Designing a nanobody against an Activator of Hsp90 ATPase homologue domain

The target is the Activator of Hsp90 ATPase homologue 1/2-like C-terminal domain-containing protein from a Flavobacteriales bacterium: MASIDHMYHIDAPIEKIYKAITSIEGLKDWWTKGAAGKSEVGGKITFSFADEAMCVMNVHSKENNKSLSWICVDGPEDWIGTELSFELTPISGKIRVSFTHAGWKEQNDFFANCNFSWGKYLQSLRLLCETGKGAPYSD

The starting nanobody, numbered sequentially along its chain, is: QVQLQESGGGLVQPGGSLRLSCAASGSISSTNIVGWYRQAPGKQREPVAISYSDGETAYAEPVKGRFTISRDNAQNKVYLQMNSLKPEDTAVYYCWLWDRRTKKLSWGQGTQVTVSS

Predicted starting complex, target first:
């Protein structure tokens, strides 16, 4: 089992970052306007990317201003059963963000492409939190 | 691959109602996820309503309480009841289907809804 891992820092209040990753409106502003669903634990969130892709996440756990995890329950075959998680830690006046997409069966070309794409959208999250304007998926 | 055809769009005054229908060429079985998206002029497509395989539904915030998705699996149809329509609801509305077995996404051709006095 392999994971995609990203660690970086965001210069914004932890509450703002947490809201951006845990609310449908936040997800629409940094990842995809195609986000819809229920963001409480046990809820499902559907993410669509125009005609190209779709995934459904079950909200597995949340800890206020600390962490979030999703389990992918539908979407690309390689994503099904994987866990996506964020952990937020105050460090030296900024917030350390650890992102993990764990449970990949293999490190294939799709894994590598997703690794690159996660870097792009995690930067979109930083832009949203620091400037008020993200760069979500657009077709 | 399932083909989808929307109907029921048109011109309506603010505060009015429309019911959109989507006919599928194949099964809208309990294993499929179905829904409605819309695309306003100059905007990206955005989700409106989703009907999950387990019967749960979800709605975009601007339409909660006004729109209702339903489906008739026996007739292979999906519906969107739209009440209390606003000018901001003006868009092309697309039916879509996610086939959980084949991992294929299907879209309809779209139907125009125009809310204007």
């Amino acid at each position: 089992m392999a994971s995609i891992d990203h660690m970086y820092h965001i210069d914004a209040p932890i509450e703002k970052i947490y809201k951006a990753i845990t609310s449908i409106e936040g997800l629409k502003d940094w990842w995809t306007k195609g986000a819809a669903g229920k963001s409480e634990v046990g809820g499902k969130i559907t993410f669509s990317f125009a005609d190209e892709a779709m995934c459904v996440m079950n909200v597995h756990s949340k800890e206020n201003n600390k962490s979030l995890s999703w389990i992918c329950v539908d979407g690309p075959e390689d994503w099904i059963g994987t866990e996506l998680s964020f952990e937020l830690t105050p460090i030296s006046g900024k917030i350390r963000v650890s992102f993990t997409h764990a449970g990949w069966k293999e490190q294939n070309d799709f894994f590598a492409n997703c690794n690159f794409s996660w870097g792009k959208y995690l930067q979109s999250l930083r832009l949203l939190c620091e400037t008020g304007k993200g760069a979500p998926y657009s077709d | 691959q399932v083909q989808l055809q929307e109907s029921g769009g048109g011109l309506v005054q603010p505060g009015g109602s429309l019911r959109l229908s989507c006919a599928a060429s194949g099964s809208i079985s309990s294993t499929n996820i179905v829904g409605w998206y819309r695309q306003a002029p100059g905007k990206q497509r955005e989700p409106v309503a989703i009907s999950y395989s387990d019967g749960e539904t979800a709605y975009a915030e601007p339409v909660k309480g006004r729109f209702t998705i339903s489906r008739d699996n026996a007739q292979n149809k999906v519906y969107l009841q739209m009440n209390s329509l606003k000018p901001e609801d003006t868009a092309v509305y697309y039916c879509w289907l996610w086939d959980r077995r084949t991992k294929k996404l299907s879209w309809g051709q779209g139907t125009q809804v125009t809310v204007s006095s």

All structures and outcomes here are computed, and no affinity has been measured.

1. What happens when the starting design receives E56D in CDR2 and K103R in CDR3? Binder Glu56 forms a salt bridge with target Lys44, while binder Lys103 only grazes target Asp74, Gly75, Glu77 and Ile80. The pair comes out ahead in the prediction and becomes the incumbent, the best design so far. Asp56 bridges to both Lys38 and Lys44. Arg103 hydrogen-bonds to the Gly75 backbone, rests against Pro76 and pairs its charge with Glu77. Either mutation could explain the gain.

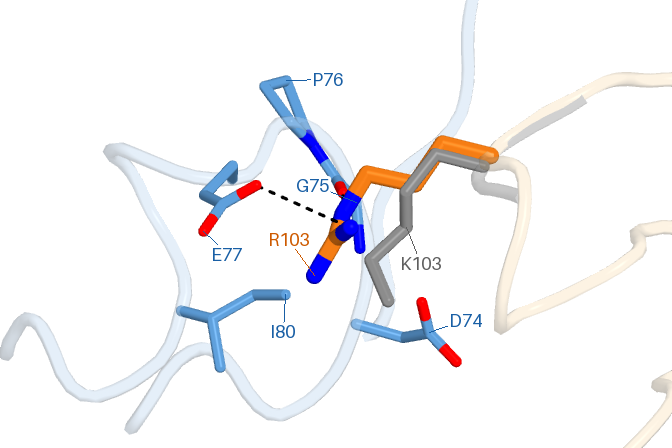
K103R near target Asp74, Gly75, Pro76, Glu77 and Ile80, with the old side chain gray, the new one orange and target residues blue. The close-ups each come from a single predicted structure, whose polar contacts are dashed; a bond that most other predictions lack is treated as absent in the text.

2. How does W98Y fare in CDR3, where binder Trp98 lies against target Met54 and Gly75 and hydrogen-bonds to Asp74? The modelled interaction gets weaker. Tyr98 still touches Met54 and Asp74, but its hydrogen bond goes to the Gly75 backbone, and binder Leu105 loses contact with target Asp51. The smaller ring probably fills this site less well.

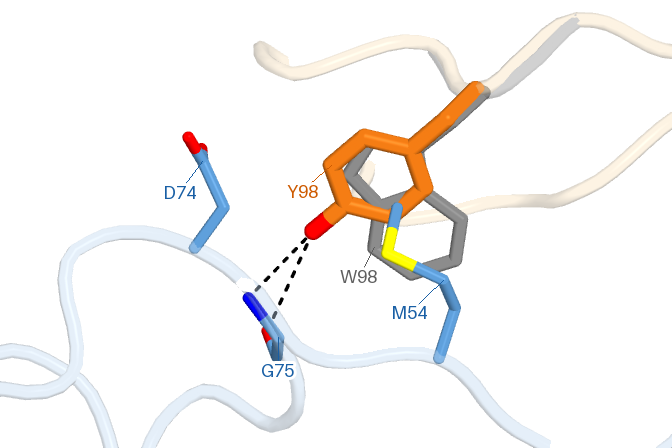
W98Y with target Met54, Asp74 and Gly75.

3. What about W98A together with L105V? Besides Trp98, which covers target Met54 and Gly75, this changes binder Leu105, the CDR3 residue beside target Asp51. The variant falls far behind in the prediction, and no reliable binding arrangement emerges. Removing the indole is a plausible cause, given trial 2, although the shorter valine may contribute.

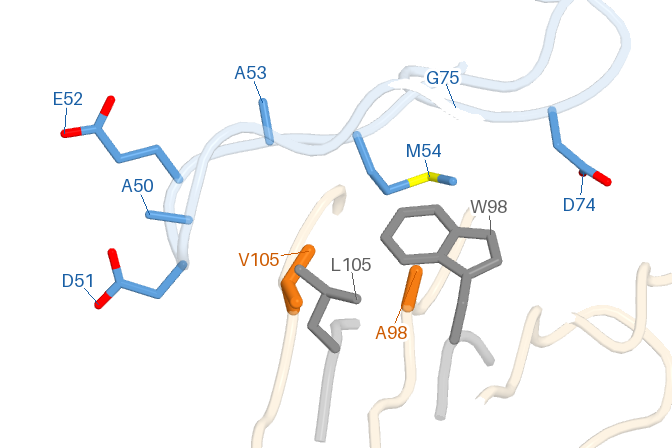
L105V and W98A with target Ala50 through Met54, Asp74 and Gly75.

4. What follows from T57I and R103Q? In CDR2, binder Thr57 makes a backbone hydrogen bond with target Lys38, while binder Arg103 engages Gly75, Pro76 and Glu77. The modelled interaction gets stronger, making this the incumbent. Ile57 keeps the backbone bond. Gln103 gives up the salt bridge but stays against Pro76 and Glu77, hydrogen-bonding to the backbones of Gly75 and Glu77. Binder Ile33 and Gln44 also pick up contacts with target Asp74 and Ser138, respectively. A neutral hydrogen-bonding group seems sufficient at 103, though the credit cannot be divided between the mutations.

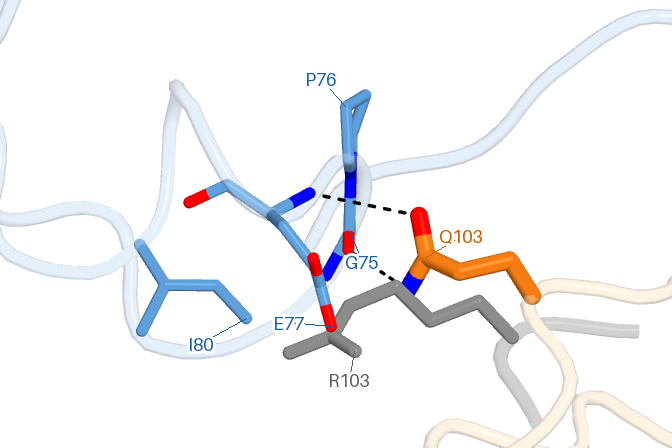
R103Q with target Gly75, Pro76, Glu77 and Ile80.

5. What do Y52R and A58V do in CDR2? Binder Tyr52 lies across target Lys44, Thr46 and Val56 and hydrogen-bonds to Thr46, while binder Ala58 sits against Gly37. This design comes out far behind in the prediction, with its placement on the target uncertain. Arginine removes an aromatic ring and brings positive charge near Lys44, and valine may crowd Gly37. Either could be responsible.

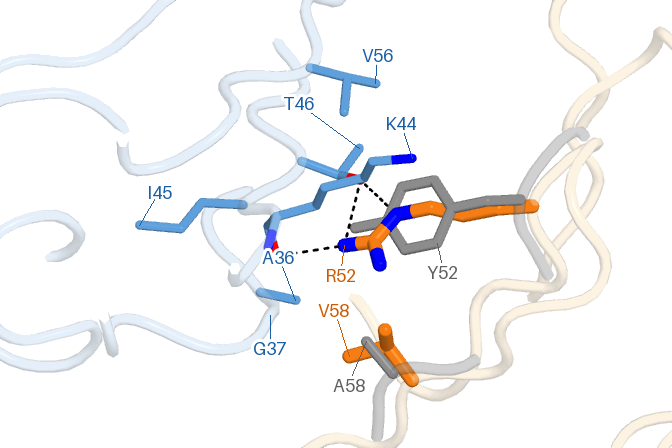
Y52R and A58V with target Ala36, Gly37, Lys44, Ile45, Thr46 and Val56.

6. How does the incumbent respond to I50L and L105Y? Binder Ile50, in CDR2, touches target Thr46, and binder Leu105 now rests on Asp51, Ala53 and Met54. The result is a weaker modelled interaction. Leu50 still meets Thr46, while Tyr105 hydrogen-bonds to the backbones of Asp51 and Glu52 but leaves Ala53 and Met54. Binder Ile33 loses target Asp74, and binder Trp107 loses Asp51. The new polar contacts apparently do not repay the lost packing.

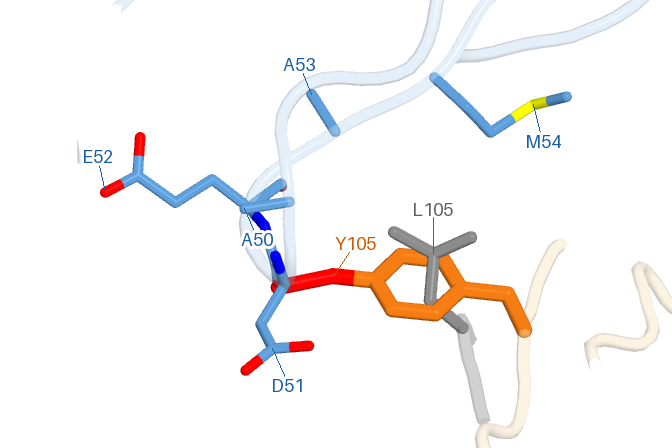
L105Y with target Ala50 through Met54.

7. And L105Y alone, replacing the same leucine over target Asp51, Ala53 and Met54? It lands far behind the incumbent in the prediction. Yet Tyr105 retains those neighbors and hydrogen-bonds to the Ala53 backbone, and binder Gln44 adds a hydrogen bond to target Ser138. The contacts do not explain the drop, though both tyrosine trials suggest that a bulky ring suits this position poorly.

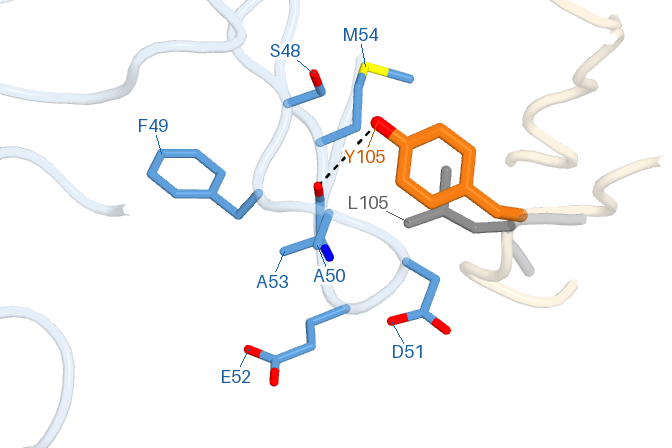
L105Y with target Ser48 through Met54.

8. Does I57Q matter, when binder Ile57 meets target Lys38 through a backbone hydrogen bond? The prediction is essentially level, so the incumbent stays. Gln57 preserves the bond, although binder Trp107 slips off target Asp51. Any of these residues can supply a backbone contact, which probably explains the tolerance.

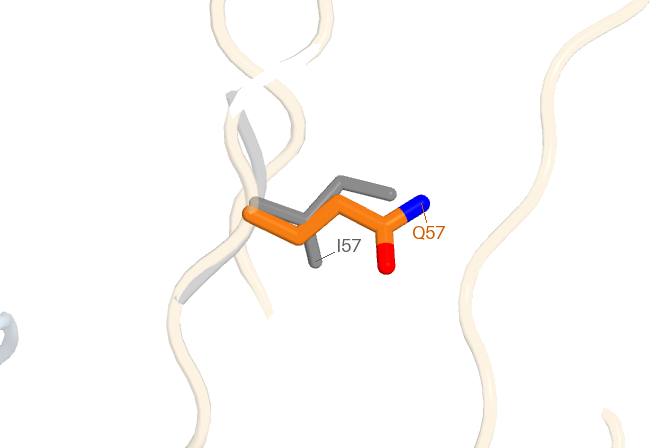
I57Q, with no target residue near enough to be drawn.

9. What comes of combining Y52L and W98Y? Binder Tyr52 covers target Lys44, Thr46 and Val56, and binder Trp98 engages Met54, Asp74 and Gly75. The modelled interaction gets much weaker, leaving no trustworthy complex to inspect. W98Y was already unfavorable alone, and leucine at 52 probably compounds the loss because it lacks both the ring and the hydroxyl that bonds to Thr46.

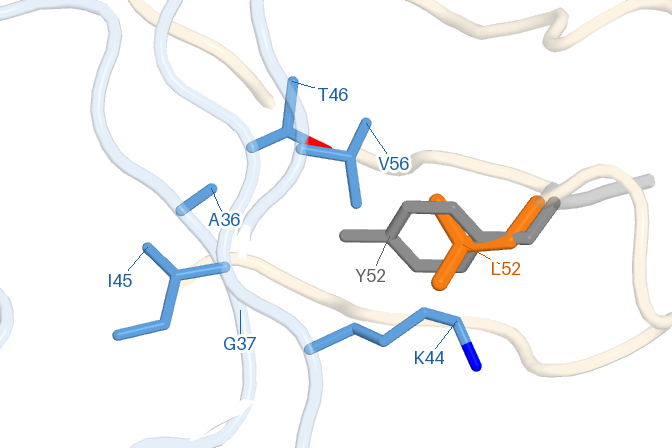
Y52L, laid onto the earlier design's pose, with target Ala36, Gly37, Lys44, Ile45, Thr46 and Val56.

10. What is the effect of R100K in CDR3, where binder Arg100 forms a salt bridge with target Asp74 and leans on Ile80? In the prediction, the variant ends up far behind. Lys100 touches Asp74 without forming the bridge and no longer reaches Ile80, while binder Leu105 loses Ala53 and Met54. Positive charge alone seems insufficient: arginine's reach and broad guanidinium group may help hold the loop in place.

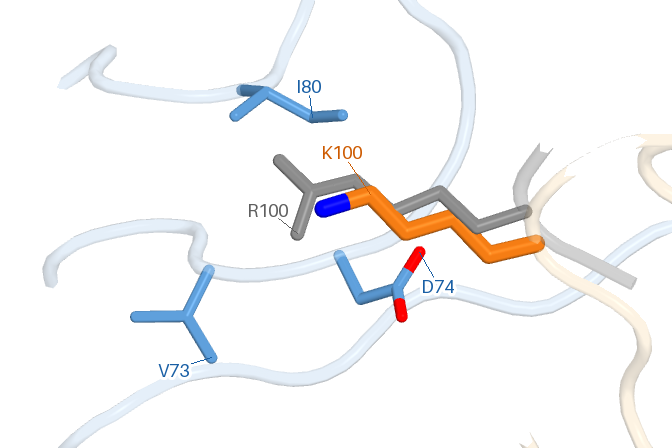
R100K with target Val73, Asp74 and Ile80.

11. What about I33V in CDR1, where binder Ile33 rests against target Asp74? The modelled interaction weakens sharply. Val33 touches Met54 instead, binder Tyr37 loses its packing against target Ser48, and binder Leu105 loses Ala53. Removing a single carbon may alter how the surrounding surface seats on the target.

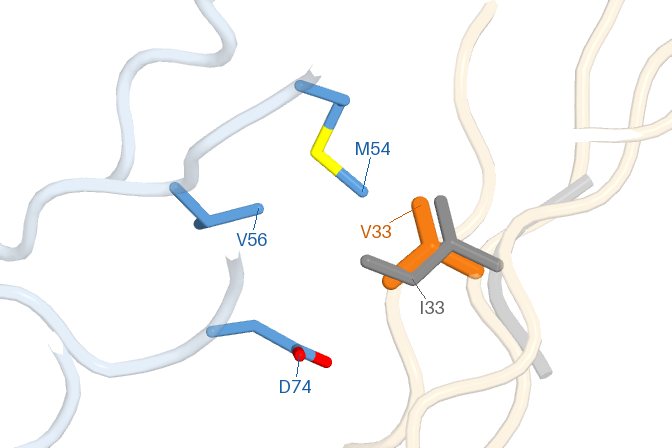
I33V with target Met54, Val56 and Asp74.

12. How do A58P and L105D fare? Binder Ala58 adjoins target Gly37, and binder Leu105 covers Asp51, Ala53 and Met54. Together they come out far behind in the prediction. Pro58 stays on Gly37, but Asp105 merely brushes Ala50 and Asp51. Binder Gln44 gains target Lys33, while binder Ile33, Asp56 and Ile57 lose their links to Asp74, Lys44 and Lys38, respectively. Aspartate may be repelled by Asp51, and proline may distort CDR2; this trial cannot separate the effects.

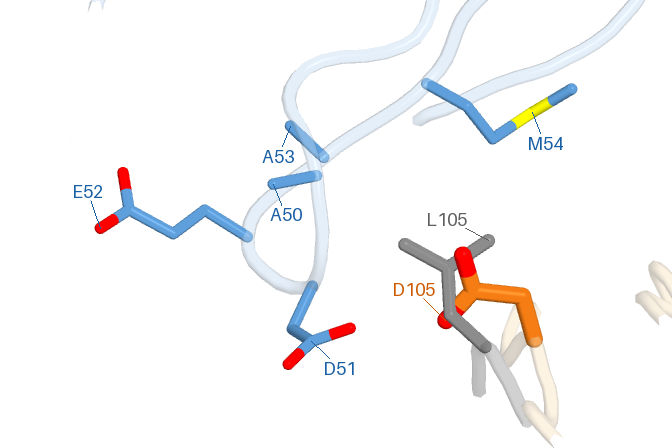
L105D with target Ala50 through Met54.

13. What happens with L105I, which moves the branch of the binder side chain lying on target Asp51, Ala53 and Met54? It comes out ahead in the prediction and becomes the incumbent. Ile105 keeps Ala53 and Met54 while letting go of Asp51. Its shape probably fits this nonpolar stretch of strand better, even without a new partner.

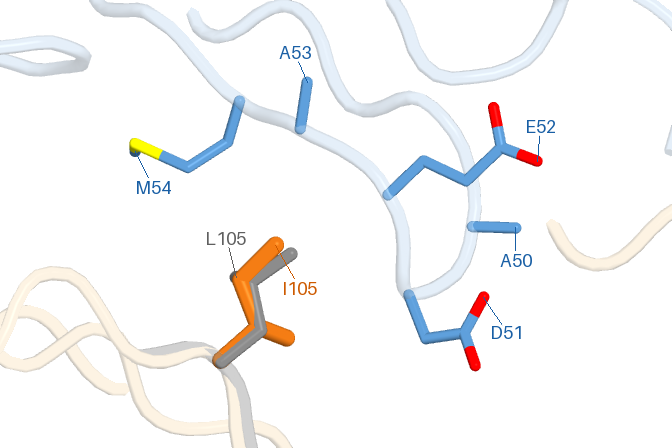
L105I with target Ala50 through Met54.

14. What results from I57M with I105L? Binder Ile57 holds the backbone bond to target Lys38, and binder Ile105 sits on Ala53 and Met54. The modelled interaction gets weaker. Met57 keeps the bond, and Leu105 regains Asp51. Undoing the previous trial's mutation could account for the decline, leaving methionine's own effect unknown.

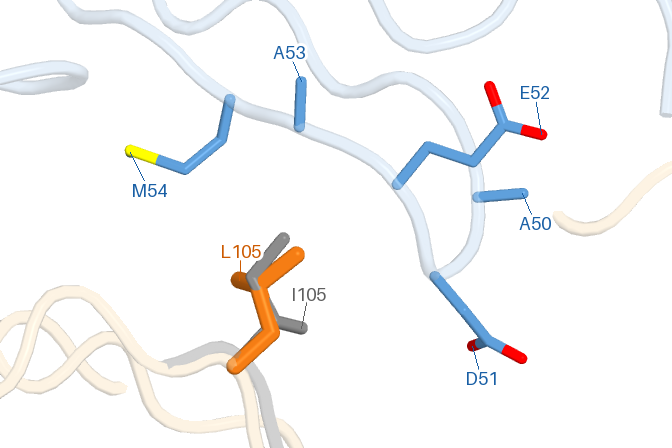
I105L with target Ala50 through Met54.

15. What do Y52M and Q103I do? Binder Tyr52 contacts target Lys44 and Val56 and hydrogen-bonds to Thr46, while binder Gln103 rests on Pro76 and bonds to the Gly75 and Glu77 backbones. The pair trails far behind in the prediction, and no dependable docking is found. Each mutation removes a hydrogen-bonding side chain, so either may be at fault.

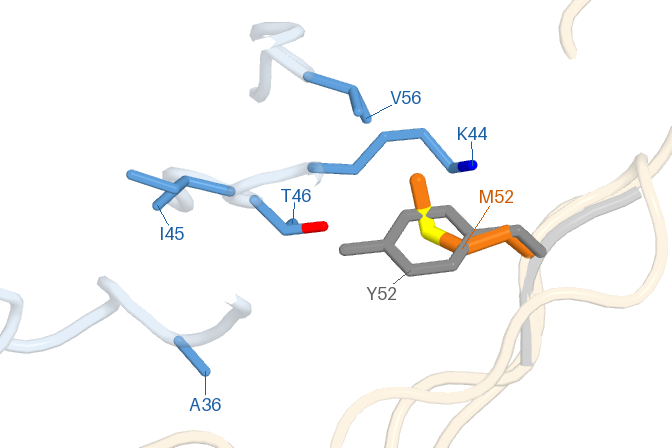
Y52M, laid onto the earlier design's pose, with target Ala36, Lys44, Ile45, Thr46 and Val56.

The best design overall comes from trial 13 and carries E56D, T57I, K103Q and L105I. It is far ahead of the start in the prediction, with a confidently modelled interface.

Its sequence is: QVQLQESGGGLVQPGGSLRLSCAASGSISSTNIVGWYRQAPGKQREPVAISYSDGDIAYAEPVKGRFTISRDNAQNKVYLQMNSLKPEDTAVYYCWLWDRRTQKISWGQGTQVTVSS

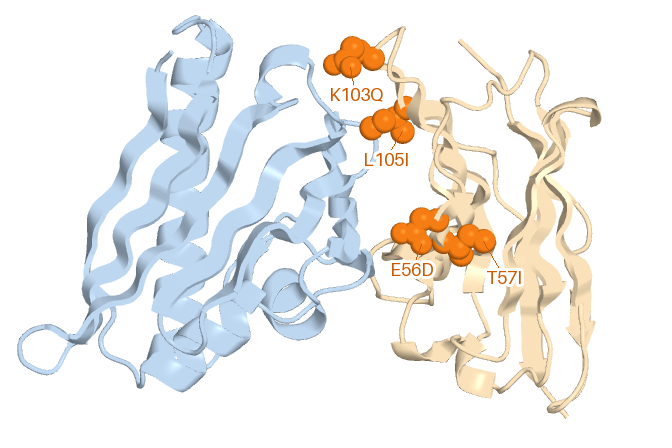
The final complex, with the target pale blue, the binder pale orange and side chains that differ from the start as orange spheres.

What does this target want from a binder? Around target Met54 and Asp74, the predictions favor tryptophan at binder position 98, arginine at 100 and isoleucine at 33; even conservative replacements fall behind. They favor isoleucine at binder position 105, over target Ala53 and Met54, and a hydrogen-bonding side chain such as glutamine at 103, facing the backbone from Gly75 to Glu77.

Beside target Lys38 and Lys44, the favored design places the acidic binder residues Asp54 and Asp56, with Tyr52 covering Lys44 and Val56 and bonding to Thr46. Binder position 57 works through its backbone and accepts glutamine about as well as isoleucine. Framework residues complete the modelled interface, including binder Tyr37 on target Ser48 and binder Glu46 paired with target Lys28.

The predictions discourage shrinking binder residues 33, 98 or 100, or putting tyrosine at 105. They also caution against aspartate at 105 and against replacing Tyr52 or Ala58, although those mutations appear only alongside others.